# A nanobody against a strand and helix surface of a putative toxin

The surface covered by this nanobody combines an N-terminal strand, a neighbouring strand and parts of two helices, with hydrophobic side chains bordered by charged and polar ones. It belongs to a putative plasmid stabilization system family toxin from Alphaproteobacteria. All structures and binding outcomes here are computed, so they are plausible estimates rather than measurements.

Target sequence: MRPFVLTRQAETALQEIARWTAETFGPRQARRYGQELIDGCTALADGRALSRPCRRLIDPALPEDLRFARVGRHFIVFIDAPDRITVVDVLHVRADLPRRLAALGDDTP

Starting nanobody: DVQLVESGGGLVQAGGSLRLSCAASGFTFSEPAMYWGRQAPGKGREWVSFITRIGFLNAYASSVKGRFTISRDNAKNTLYLQMNNLKPEDTALYYCAKVDSTKLNGSLSWGQGTQVTVSS

Structure prediction before any mutation:
Amino acid sequence: MRPFVLTRQAETALQEIARWTAETFGPRQARRYGQELIDGCTALADGRALSRPCRRLIDPALPEDLRFARVGRHFIVFIDAPDRITVVDVLHVRADLPRRLAALGDDTP
Amino acid sequence: DVQLVESGGGLVQAGGSLRLSCAASGFTFSEPAMYWGRQAPGKGREWVSFITRIGFLNAYASSVKGRFTISRDNAKNTLYLQMNNLKPEDTALYYCAKVDSTKLNGSLSWGQGTQVTVSS
């Protein structure tokens, strides 16, 4: 049973999704959908949900442990490690994944 | 210097309640998501609960869902865990944690822990 961890970018994405959902469908739907996304993170961390490797399907330059999974209308993008998953972004399914994932490499120390 | 200091642990009978606190300093408390984890004797550390930086979203391990409630007071730089209907299997050292904002991999910085012991 691994924890999931949200980076600041992932938490900002969740806040933006919640704001848009509340403006469009009301605050109750925003909480429900936000919780659906969080439940997806829990399932991924527990190994109860399928994910796909970003390197194979998106860009071979990306890290081998970077993966993505669909929850609702978004992709959860995360690093899969033995002791935790790290959610690095939450992206709409219509997002340009190659472009958005290339930006993650810009924060490498 | 980041400091996370847990308190509120103790000995309680099964079915009882405790409220844990985590006092934070050395960082802007309102910026990271916060976590509770626990470690039972002879076992690895497991996560217990998570809360977003403004408290809008949270999650719980299935073993505590419905019994534990995470909350935060950003004005007081304090994280809380309300634990109700405690069971002997909840006996553990409880830790709070924050995401280490200097790491892209989402490393966690943990406190020292507070002991919770639930007797049958």

Each candidate was made from the best design so far, the incumbent, and compared with it. Residues belong to the nanobody unless marked as the target's.

## CDR2 and the hydrophobic patch

F50Y/I54Y was predicted to diminish binding. In the starting CDR2 loop, F50 lay against the target's hydrophobic F4, L6 and I38, while I54 only grazed target Q15. The candidate could not be placed reliably, leaving open whether the added hydroxyl or the bulkier residue 54 mattered more.

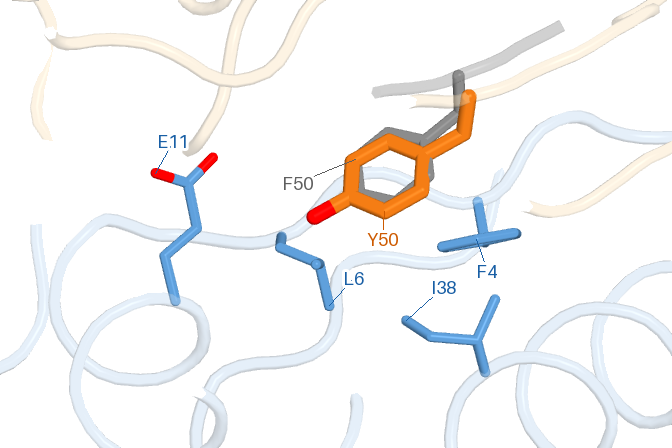
F50Y beside target F4, L6, E11 and I38, with the old side chain gray, the new one orange and target residues blue. Only one of the repeated predictions is pictured each time, with dashes for its possible hydrogen bonds; the text counts only contacts that most of the models share.

F50R/A59T/S107Q was disfavored by the calculation. A59 had joined F50 against target F4, and S107 had brushed target R84. No dependable pose emerged, but putting a charged arginine into a hydrophobic patch was plausibly costly.

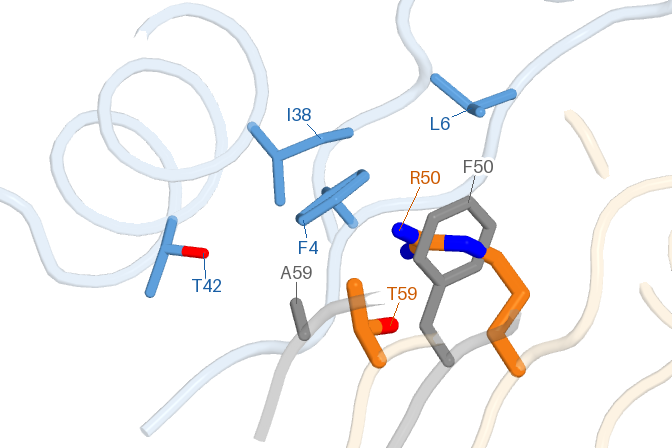
F50R and A59T with target F4, L6, I38 and T42.

## The strands and the adjoining helices

N58T/G106A was predicted to boost binding and became the incumbent. In CDR3, G106 had made only glancing contacts, whereas A106 rested on target V5 and formed a backbone hydrogen bond with target R84. Y35 gained a hydrogen bond to the backbone of target F4. T58 lost its predecessor's backbone bond to target Q35, so the contacts hinted at a benefit from alanine's methyl group and reduced flexibility, although neither replacement was tested alone.

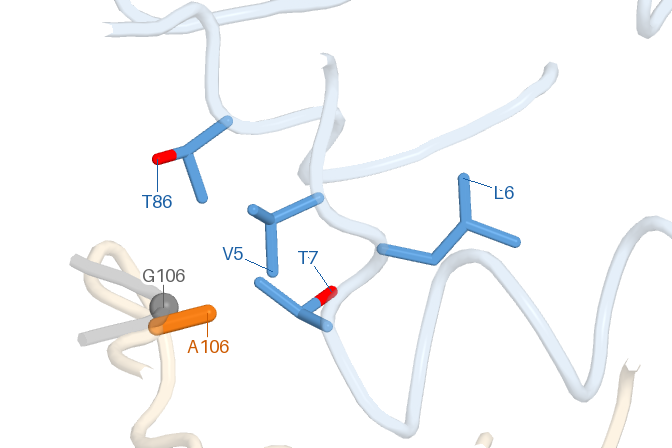
G106A with target V5, L6, T7 and T86.

Y35F/R53Y was a poorer predicted binder. It removed the CDR1 hydroxyl that bonded to the backbone of target F4, along with an arginine that lay against target E11 and bonded to target Q15. Either polar loss could explain why its placement was uncertain.

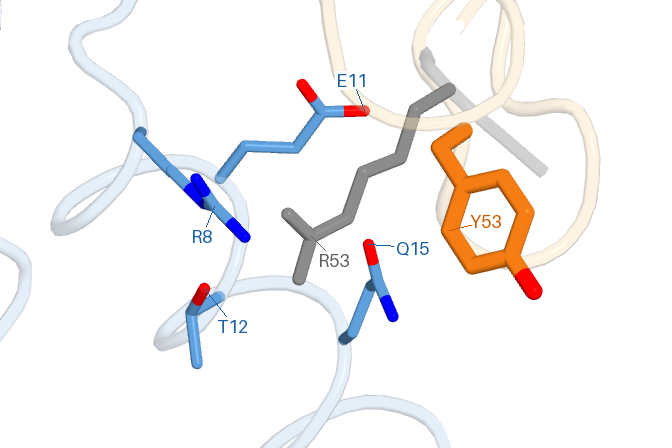
R53Y laid onto the earlier pose, with target R8, E11, T12 and Q15.

T52S/I54D/F56I was strongly favored by the calculation and was carried forward. S52 had less contact with target E11 than threonine had, and D54 remained at the fringe near target Q15. I56 still touched target R31 but gave up the backbone bond to it and the packing on target A18 and A30. These local changes did not explain the gain. The loop may have settled differently, since R53 gained a salt bridge with target E11, F50 packing on target I38, and L57 packing on target Q35.

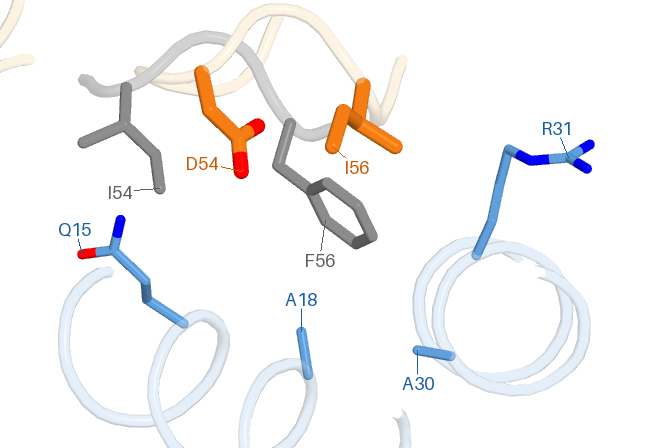
F56I and I54D with target Q15, A18, A30 and R31.

T58N/A106Q was predicted to diminish binding. Both residues at 58 made a backbone bond with target Q35 in this setting. Q106 kept the bond to target R84 but exchanged target V5 for T86. Y35 and S101 lost their bonds to the target backbone at F4 and R8, respectively, suggesting that the longer glutamine disturbed the fit along the strand.

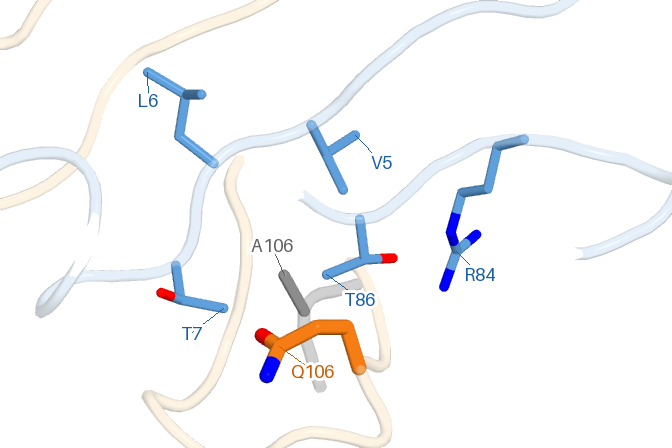
A106Q with target V5, L6, T7, R84 and T86.

Y35K/T58V was a much poorer predicted binder, with no reliable pose. The incumbent's Y35 bonded to the backbone of target F4 and L6, and a flexible, charged lysine would probably substitute poorly. T58 had a backbone bond with target Q35, which valine could in principle retain.

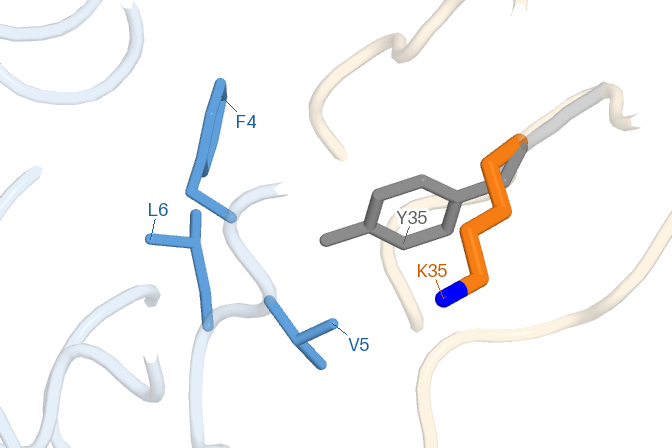
Y35K laid onto the earlier pose, with target F4, V5 and L6.

Y35F/R53A/A106F was strongly disfavored by the calculation. Its placement was unresolved, but it lacked both the Y35 hydroxyl and the arginine that paired with target E11. It also put a large ring where alanine had fitted against target V5 and T7, possibly crowding the strand.

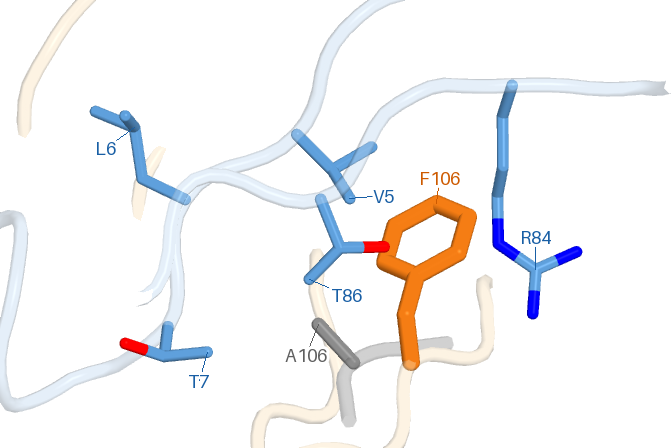
A106F with target V5, L6, T7, R84 and T86.

## CDR3 contacts and the CDR2 rim

S101E/K103G/L108D was predicted to diminish binding sharply. S101 had touched target T7 and bonded to the backbone of target R8, K103 had lain against target D107, and L108 had covered target V5. No trustworthy pose remained. Removing a positive charge near an aspartate and placing a negative one beside a valine were both plausible penalties.

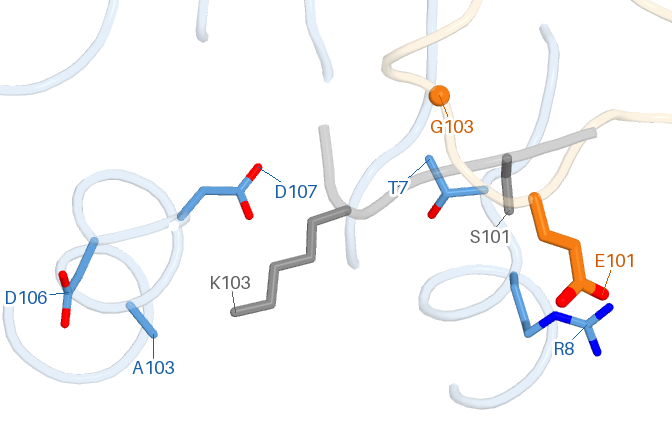
K103G and S101E laid onto the earlier pose, with target T7, R8, A103, D106 and D107.

Y35F/I56L/A106S was a far poorer predicted binder and could not be positioned with confidence. The strand-binding hydroxyl was again absent, the side chain against target R31 changed shape, and a polar serine replaced the alanine on target V5 and T7. Their separate costs were unknown.

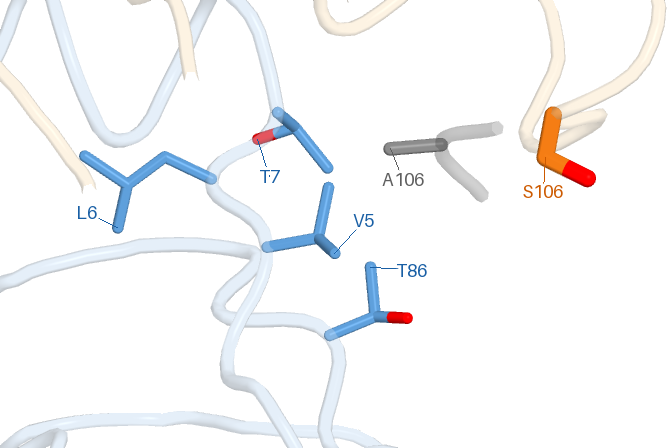
A106S laid onto the earlier pose, with target V5, L6, T7 and T86.

The calculation disfavored P32Y/I56F/L57I. P32 had skimmed target E11, while Y32 found no lasting partner. Residue 56 moved from target R31 to A18, and residue 57 kept target I38 but traded target G34 and Q35 for L14. Despite some new contacts elsewhere, F50 lost its packing on target F4 and I38, so rearranging the rim may have loosened the centre.

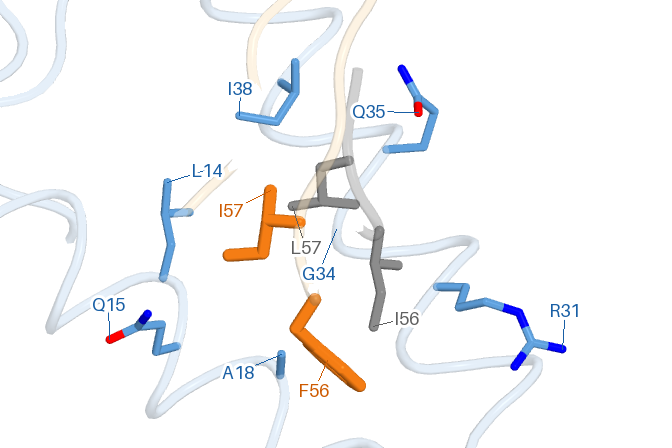
L57I and I56F with target L14, Q15, A18, R31, G34, Q35 and I38.

L57V/V99L/A106G was predicted to diminish binding greatly and gave no clear pose. It shortened the leucine against target G34, Q35 and I38. Beside target V5, it enlarged residue 99 and removed the methyl group at 106. Side-chain shape thus seemed to matter even when hydrophobic character was largely kept.

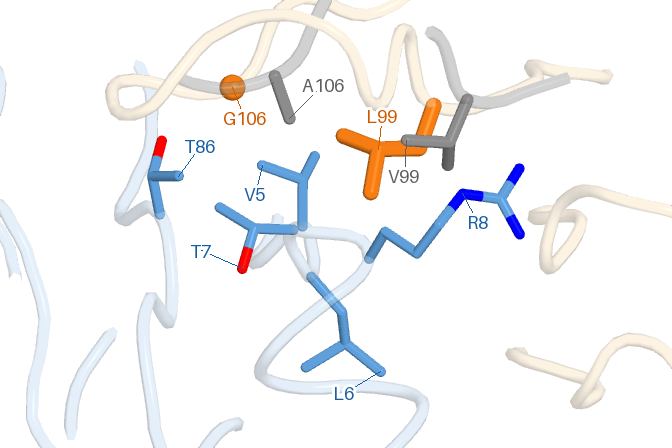
A106G and V99L with target V5, L6, T7, R8 and T86.

Y35F/S101I/L104V was heavily disfavored by the calculation. It removed two hydroxyls that had bonded to the target backbone and shortened the nanobody's L104, which had touched the target's own L104. Lost hydrogen bonding was a reasonable explanation, though there was no secure pose to confirm it.

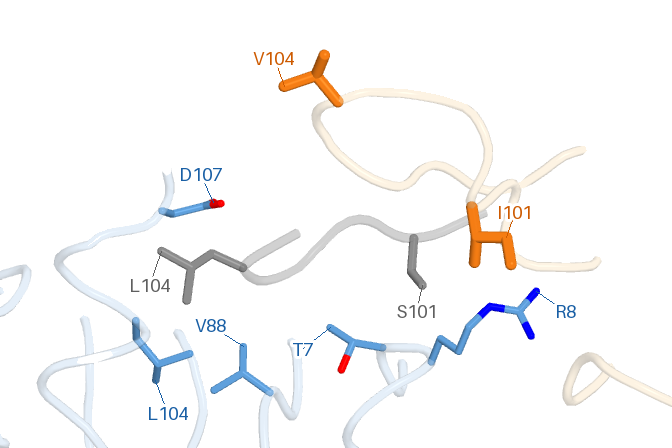
L104V and S101I laid onto the earlier pose, with target T7, R8, V88, L104 and D107.

## The centre of the interface

F50I/D54S/I56D was a much poorer predicted binder, with uncertain placement. Isoleucine probably could not cover target F4, L6 and I38 as the ring had. Aspartate at 56 offered a charge complementary to target R31 but removed the nonpolar surface that had rested on it. D54 had made little contact to lose.

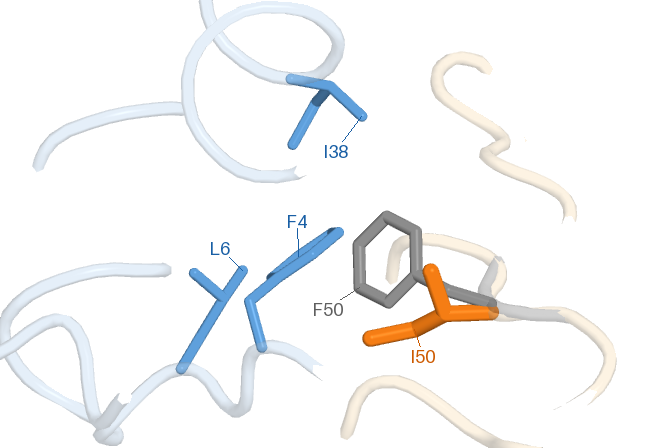
F50I laid onto the earlier pose, with target F4, L6 and I38.

F50Y/I56F/S101Y was predicted to boost binding and became the incumbent. Y50 retained the hydrophobic contacts and added a hydrogen bond to target E11. F56 regained target A18, A30 and the backbone bond to target R31. Y101 gave up serine's hydrogen bond but spread across target T7, R8 and E11. Together these gains apparently outweighed losses that included the R53 salt bridge. F50Y and I56F had each appeared in a disfavored candidate, so their value may have depended on the accompanying residues.

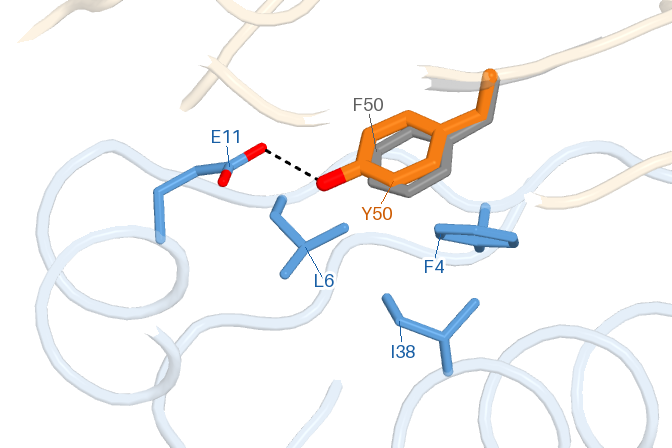
F50Y with target F4, L6, E11 and I38.

Y35W/L108I was strongly disfavored by the calculation and yielded no convincing pose. Tryptophan was bulkier and lacked the hydroxyl that had reached the backbone of target F4, while isoleucine shifted the branching against target V5. Either could have spoiled the fit to the strand.

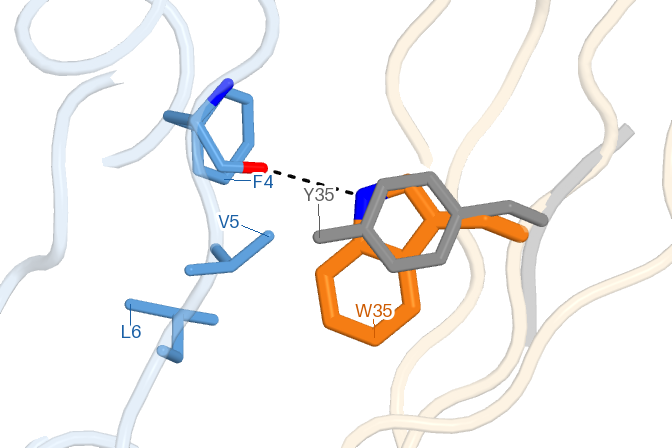
Y35W with target F4, V5 and L6.

## The whole interface

The best design carried F50Y/T52S/I54D/N58T/S101Y/G106A and was a far better predicted binder than the start.

Final nanobody: DVQLVESGGGLVQAGGSLRLSCAASGFTFSEPAMYWGRQAPGKGREWVSYISRDGFLTAYASSVKGRFTISRDNAKNTLYLQMNNLKPEDTALYYCAKVDYTKLNASLSWGQGTQVTVSS

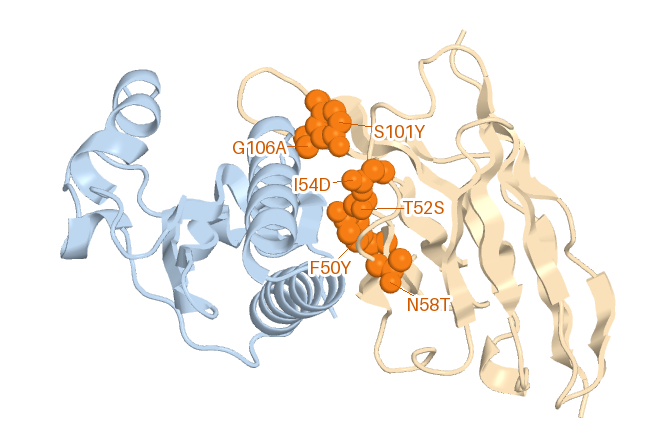
The final complex, with the target pale blue, the nanobody pale orange and side chains that differ from the start as orange spheres.

The predictions favored an aromatic ring at 50 over target F4, L6 and I38, with tyrosine also able to reach target E11. Along the strand, they favored tyrosine at 35 for backbone hydrogen bonding, a small alanine at 106 and leucine at 108. Against the helices, they favored arginine at 53, leucine at 57, a hydrophobic phenylalanine or isoleucine at 56, and tyrosine at 101 in its final context.

They disfavored every candidate that replaced Y35, removed the ring at 50, put aspartate at 56 or 108, or moved away from alanine at 106. Because replacements always came in groups, these were predicted preferences among combinations rather than isolated effects of single residues.